Fitting an antibody to a YCII-related domain-containing protein

This site on the YCII-related domain-containing protein mixes charged side chains, nonpolar patches and exposed backbone. An antibody has to cover the nonpolar surface while offering partners to the polar groups it cuts off from water.

Target sequence: MRRDTKRSIMSRFLVLYRSAVSAAEQMATADPESGAESMKAWMDWAARAGDAIVELGSPTQSVAGGEPGSFIGGYSIMQADDLAGVTAALAEHPHRGWGGTIEILEMLEIPGM

Starting antibody variable domains: VH: QVQLQESGPGLVKPSETLSLTCTVSGFSRTHYVSHWVRQAPGKGLEWLGVIYKSGTTLYNTPFTSRLTISVDTSKNQFSLKLSSVTAADTAVYYCARNNIDFNYHWGQGTLVTVSS VL: EIVLTQSPDFQSVTPKEKVTITCRASQSVLSDLHWYQQKPDQSPKLLIKHASTLVSGIPSRFSGSGSGTDFTLTINSLEAEDAATYYCQQIESLHPTFGQGTKLEIK

Backbone model:
């Protein structure tokens, strides 16, 4: 029996938006103009990234088990053929413009599930 | 047009505190990160630390015990204090600020000499 | 700490020739690498952001390429005014670092 083992051409990636400033601290010091600038920058990025975005994600607040000084303030789920593709889709991402960093984890498939 | 200008004493004695202020004008963006960078004579650029809009600071590891960065929003200024200085801290000190579009604005730099 | 190593440290070059400067990172910095030009007694000037994006107002003879650990700045017909020291900088980590610099002099 011929088994078709070629099914997906896209890998999925968990993208973590890290910062030295917690989401709570950012929200506590935010103002309406700051919030609007942030939303516009994220929407502009989302438009450029297009189909590479599976889930735009949401802000997150560490409540237990986190690493002090390097908070995960949000996430996205993305897709691309490989790391080079997701790196290109994350080019000039607004999170870096605010002094944050981006961690990329490949979401592995679990065999037989 | 955005302008950053460093000010402070050009000569500091060993073991004392180096203190500089960066005055910012013409900057209209609401998201930014403010930096201090230095350059020893004949050497490369060395990042010292940042202050985020929130007031949170992050310092380069060798400086964590000696460096303080602060802000005075009423004067559109941010400042550097480096304690317990030695001759190794002689450098040109630059302030810089970037916005969400990754455009960096640099001050002209100010030479601080640590000498008896 | 992410160490950036530039090559060469120094190069004497002829006007109108192509110049290539490299920057190697000790670990992947993705595309989060900037290139600066610094002339004597001046502050650094950003040339290239995010490995390959030319900053507005910078002459088109400058270009950047690479991702991950290996990056290149190219000056595609050197002008006398390009004599300067060039630095790469990574912003992938919370602790940005600079390369040691590459000094270009005109013959």
């Amino acid at each position: 029996m011929r088994r078709d083992t070629k099914r997906s051409i896209m890998s999925r990636f968990l993208v973590l938006y890290r910062s030295a400033v917690s989401a709570a601290e950012q929200m506590a010091t935010a103002d309406p103009e700051s919030g609007a600038e942030s939303m516009k920058a994220w929407m502009d990025w989302a438009a450029r990234a297009g189909d590479a975005i599976v889930e735009l994600g949401s802000p997150t607040q560490s409540v237990a088990g986190g690493e002090p000084g390097s908070f995960i303030g949000g996430y996205s789920i993305m897709q691309a053929d490989d790391l080079a593709g997701v790196t290109a889709a994350l080019a000039e991402h607004p999170h870096r413009g605010w002094g944050g960093t981006i961690e990329i984890l490949e979401m592995l498939e679990i065999p037989g599930m | 047009q955005v302008q950053l200008q460093e000010s402070g004493p050009g000569l500091v004695k060993p073991s004392e505190t180096l203190s500089l202020t960066c005055t910012v004008s013409g900057f209209s963006r609401t998201h930014y990160v403010s930096h201090w960078v230095r350059q020893a004579p004949g050497k490369g650029l060395e990042w010292l630390g940042v202050i985020y809009k929130s007031g949170t600071t992050l310092y380069n590891t060798p400086f964590t015990s000696r460096l303080t960065i602060s802000v005075d929003t009423s004067k559109n200024q941010f400042s550097l204090k480096l304690s317990s200085v030695t001759a190794a801290d002689t450098a040109v000190y630059y302030c810089a600020r970037n916005n969400i579009d990754f455009n960096y604005h640099w001050g002209q730099g100010t030479l601080v000499t640590v000498s008896s | 700490e992410i160490v950036l190593t530039q090559s060469p440290d120094f190069q004497s070059v002829t006007p109108k020739e192509k110049v290539t400067i490299t920057c190697r990172a000790s670990q992947s910095v993705l595309s989060d690498l900037h290139w600066y030009q610094q002339k004597p007694d001046q502050s650094p000037k950003l040339l290239i952001k995010h490995a390959s994006t030319l900053v507005s107002g910078i002459p088109s003879r400058f270009s950047g390429s690479g991702s991950g650990t290996d990056f290149t700045l190219t000056i595609n017909s050197l002008e006398a005014e390009d004599a300067a020291t060039y630095y790469c900088q990574q912003i992938e980590s919370l602790h940005p670092t600079f390369g040691q610099g590459t000094k270009l002099e005109i013959k």

Every structure and binding outcome described here is computed rather than measured. Numbering runs sequentially along each chain and follows no antibody scheme. Each candidate is made from the baseline, the best design so far, and compared with it.

1. Does H to I at heavy position 31 make binding tighter or looser? Prediction: Tighter, and this candidate becomes the baseline. In CDR-H1, isoleucine gives up histidine's hydrogen bond to the backbone of target S34, but keeps the packing against S34, E37 and W98 and adds S38. Nonpolar fit seems to be worth more here than that bond.

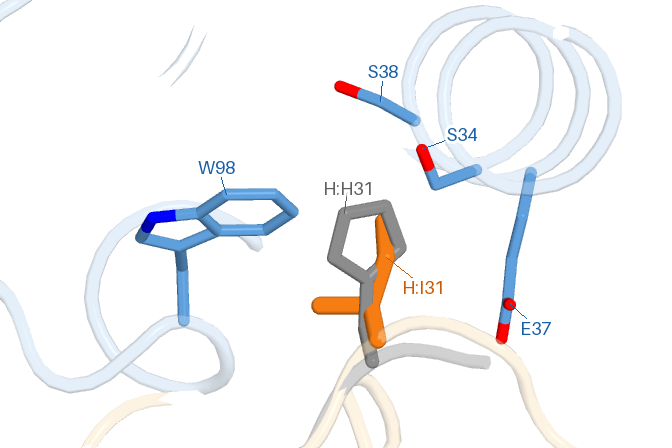
H to I at heavy position 31, with the old side chain gray, the new one orange and target S34, E37, S38 and W98 blue. Each close-up shows one of several predicted models, with close polar atoms joined by dashes; the text goes by what most predictions agree on, which may be fewer bonds.

2. Suppose S to L is introduced at light position 93. Does binding drop? Prediction: Yes, so the baseline stays. Both residues only graze target T101 from CDR-L3, and light L30 gains contact with target I104. These contacts do not explain the decline.

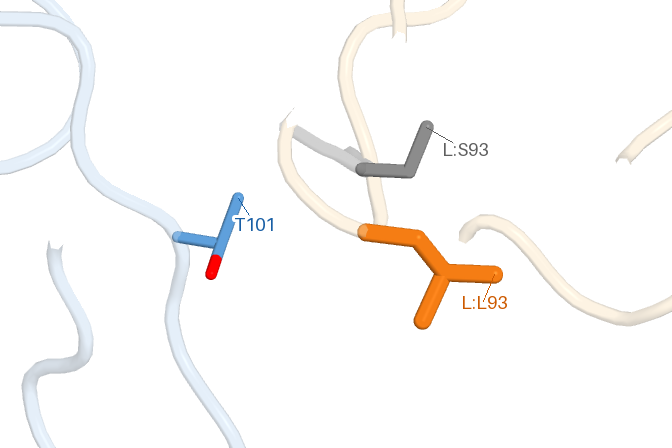
S to L at light position 93, near target T101.

3. Are R to K at heavy position 29, H to R at light 50 and S to N at light 93 likely to make the antibody stickier? Prediction: No, likely less sticky. Heavy K29 touches target E37 without arginine's salt bridge. Light R50 adds a hydrogen bond to the backbone of target A91, but light T53 loses its bond to target E92, and light N93 remains peripheral. No single change can be blamed.

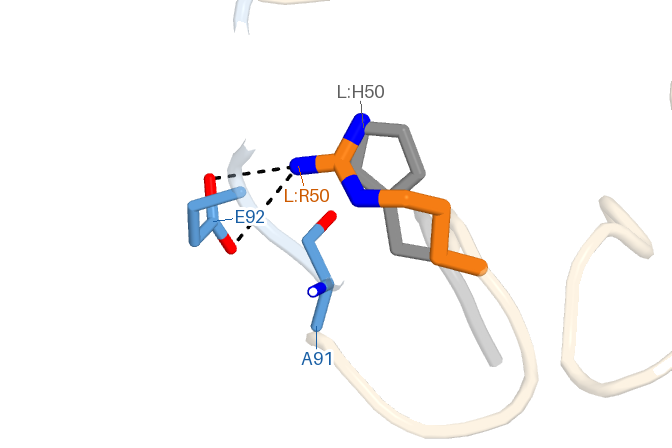
H to R at light position 50, with target A91 and E92.

4. Is K to Y at heavy position 53 enhancing, neutral or detrimental for affinity? Prediction: Detrimental. The CDR-H2 lysine forms a salt bridge with target D31, whereas tyrosine only brushes target Q26. Losing the charge pair with so little in return probably accounts for the result.

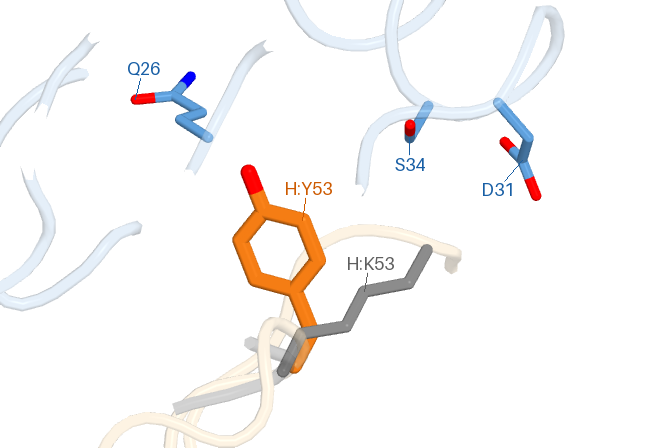
K to Y at heavy position 53, with target Q26, D31 and S34.

5. With S to T at heavy position 54, is binding tighter or looser? Prediction: Neither; it is about the same, and serine stays. Serine skims target V21, E25 and T29, while threonine, a methyl group larger, rests against V21. That extra contact appears to add little.

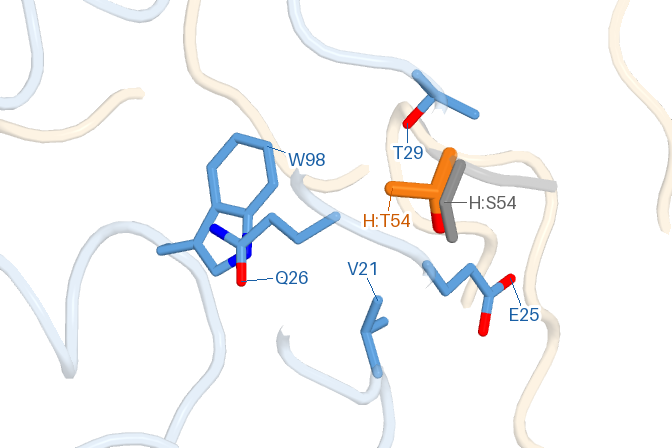
S to T at heavy position 54, near target V21, E25 and T29.

6. Assume I to H at heavy position 31, S to H at heavy 54 and T to K at light 53. Does binding fall? Prediction: Yes, sharply. Heavy H31 gains a hydrogen bond to target E37 but loses contact with S38, and heavy H54 meets target T29. Light K53 replaces a hydrogen bond to target E92 with a salt bridge. Undoing candidate 1 plausibly contributes, though the changes' shares cannot be separated.

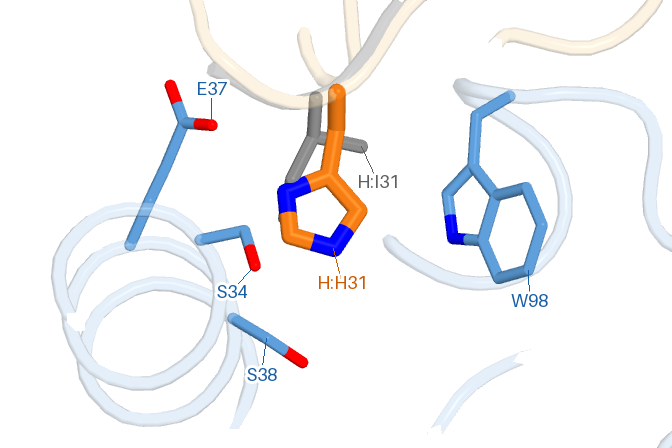
I to H at heavy position 31, with target S34, E37, S38 and W98.

7. Is R to S at heavy position 29 likely to strengthen the grip? Prediction: No, it is likely unchanged, and the baseline keeps arginine. A hydrogen bond to target E37 replaces the salt bridge, suggesting that this CDR-H1 position can manage without a positive charge.

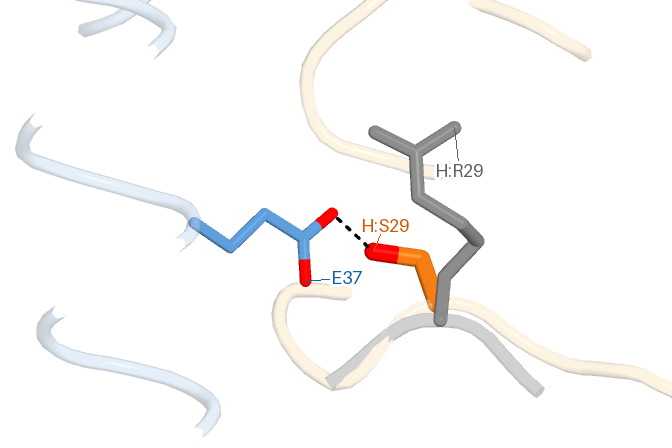
R to S at heavy position 29, beside target E37.

8. How do Y to T at heavy position 52, T to M at heavy 56 and F to N at heavy 102 affect affinity? Prediction: They are detrimental. Threonine loses tyrosine's packing against target A20, V21 and G99 and its hydrogen bond to the G99 backbone. Methionine still touches target V21 but drops the bond to E25. Asparagine scarcely reaches target R96 and G97, which phenylalanine covers. Any of these losses could matter.

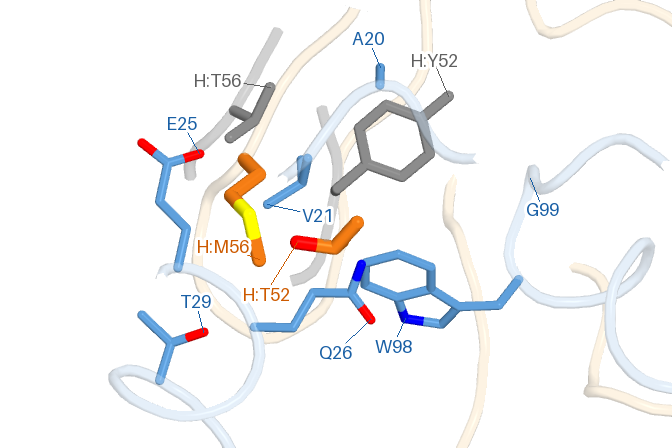
Y to T at heavy position 52 and T to M at heavy 56, with target A20, V21, E25 and G99.

9. Does S to L at light position 31 tighten or loosen binding? Prediction: It tightens binding, and the change joins the baseline. Serine in CDR-L1 hardly reaches target T87, while the longer leucine settles against this helix residue. Burying more nonpolar surface is the likely benefit.

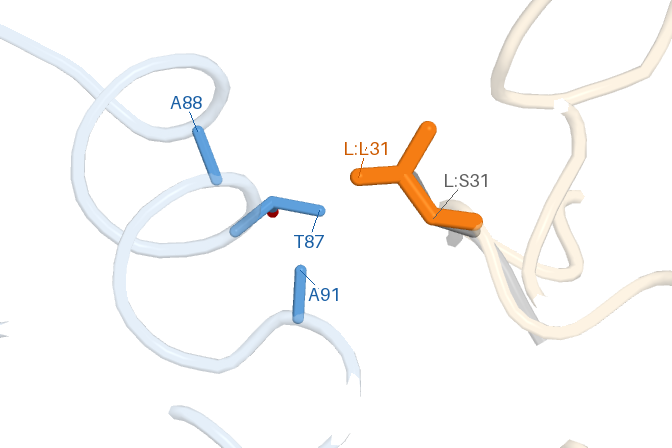
S to L at light position 31, with target T87, A88 and A91.

10. Suppose the heavy chain takes S to T at position 54, I to K at 100 and D to T at 101. Does binding drop? Prediction: Yes. Heavy I100 lies against target E37, A41 and P94, but lysine finds no stable partner, and heavy R29 loses its salt bridge. Heavy T101 makes only glancing contacts, and heavy T54 adds target V21. Since the change at 54 is neutral alone in candidate 5, the two CDR-H3 changes are likelier causes.

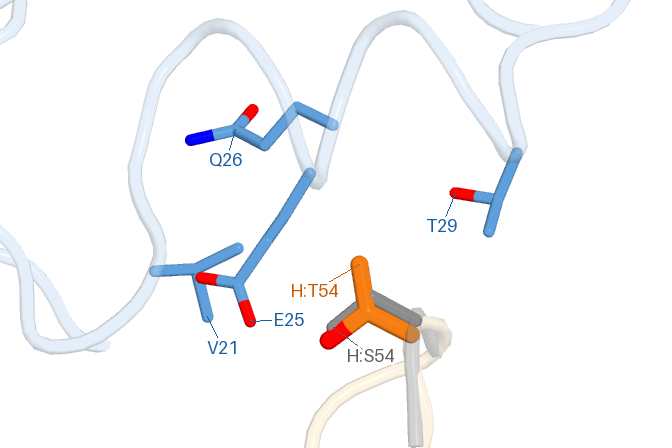
S to T at heavy position 54, with target V21, E25, Q26 and T29.

11. Is Y to L at heavy position 52 likely to make the antibody stickier? Prediction: No, far less sticky. Tyrosine lies against target A20, V21, W98 and G99 and hydrogen-bonds to the G99 backbone. Leucine barely reaches this patch, and heavy N98 also loses its bond to target G97. With candidate 8, this suggests the site favors a broad ring with a hydrogen-bonding tip.

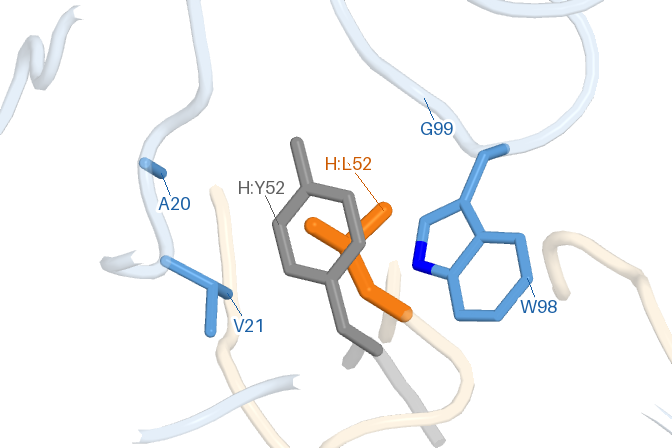
Y to L at heavy position 52, with target A20, V21, W98 and G99.

12. Is V to Y at heavy position 33 enhancing, neutral or detrimental? Prediction: Detrimental. Tyrosine keeps valine's contact with target W98 and adds G99, but the hydrogen bond from heavy N98 to target G97 disappears. The larger side chain may disturb its neighbors' fit.

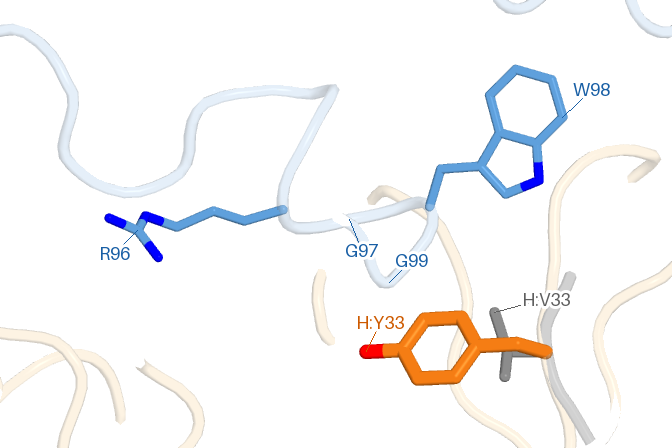
V to Y at heavy position 33, with target G97, W98 and G99.

13. Does N to E at heavy position 98 give tighter or looser binding? Prediction: Much looser. Asparagine in CDR-H3 hydrogen-bonds to the backbone of target G97. The candidate cannot be placed reliably on the target, so its contacts are unknown. One possibility is that charged glutamate, unable to donate a hydrogen bond, is a poor partner for a backbone carbonyl.

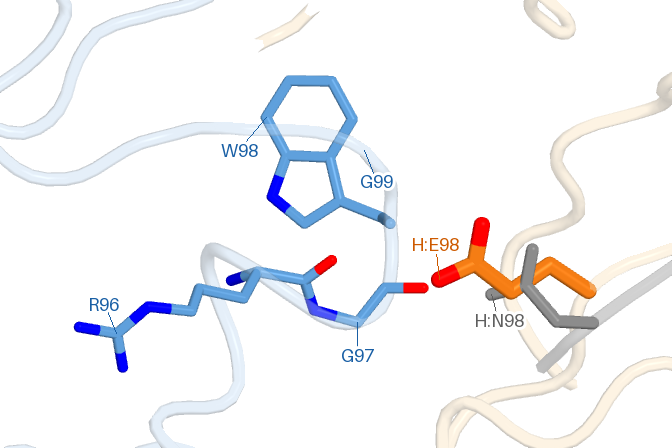
N to E at heavy position 98, laid onto the baseline's pose beside target R96, G97, W98 and G99.

14. Assume the heavy chain takes N to H at position 98, N to S at 99 and I to G at 100. Does binding fall? Prediction: No, it rises, and all three changes enter the baseline. Histidine keeps the backbone bond to target G97 and also presses against it. Serine hydrogen-bonds to target W98, where asparagine only brushes G97. Glycine gives up isoleucine's packing but may let the loop settle differently. The credit belongs to the set.

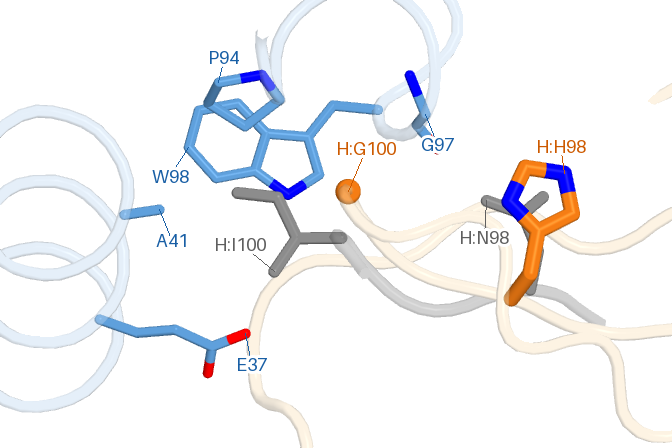
N to H at heavy position 98 and I to G at heavy 100, with target P94, G97 and W98.

15. Is V to H at heavy position 33 likely to strengthen the grip? Prediction: No, it likely weakens it. Histidine retains contact with target W98 and adds backbone hydrogen bonds to G97 and G99, but heavy S99 loses its bond to target W98. As with tyrosine, extra bulk here seems to come at the expense of CDR-H3.

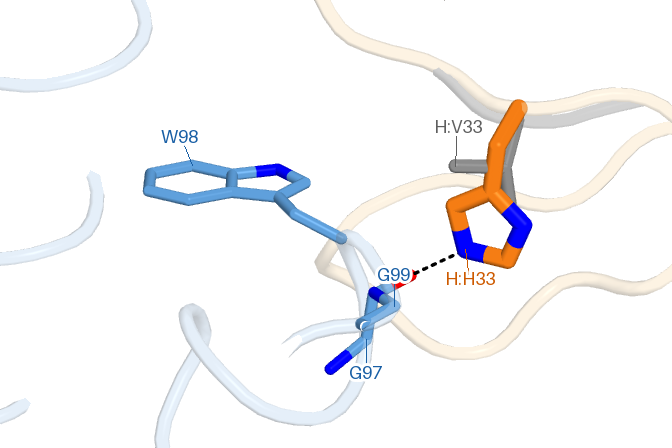
V to H at heavy position 33, with target G97, W98 and G99.

The best design is candidate 14, which carries heavy I31, H98, S99 and G100 together with light L31. It is predicted to bind far better than the start, and its interface is modelled with confidence.

Final sequence: VH: QVQLQESGPGLVKPSETLSLTCTVSGFSRTIYVSHWVRQAPGKGLEWLGVIYKSGTTLYNTPFTSRLTISVDTSKNQFSLKLSSVTAADTAVYYCARHSGDFNYHWGQGTLVTVSS VL: EIVLTQSPDFQSVTPKEKVTITCRASQSVLLDLHWYQQKPDQSPKLLIKHASTLVSGIPSRFSGSGSGTDFTLTINSLEAEDAATYYCQQIESLHPTFGQGTKLEIK

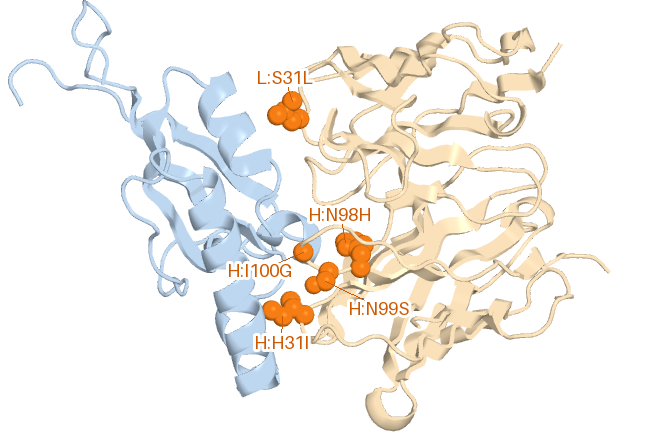
The final complex, with the target pale blue, the antibody pale orange and side chains that differ from the start as orange spheres.

What does this target want from a binder? The predictions favor a close fit around the target loop from R96 to G99. That means tyrosine at heavy 52, compact valine at heavy 33 and a hydrogen-bond donor at heavy 98, best as histidine accompanied by heavy S99 and G100. Heavy F102 and light D32 engage target R96, though neither is tested alone.

Around that center, the predictions favor branched nonpolar side chains at heavy 31 and light 31, and lysine at heavy 53 opposite target D31. Heavy 29 and 54 tolerate small polar residues. The predictions argue against glutamate at heavy 98, rings at heavy 33, leucine at light 93, and giving up either the heavy Y52 ring or the heavy K53 salt bridge.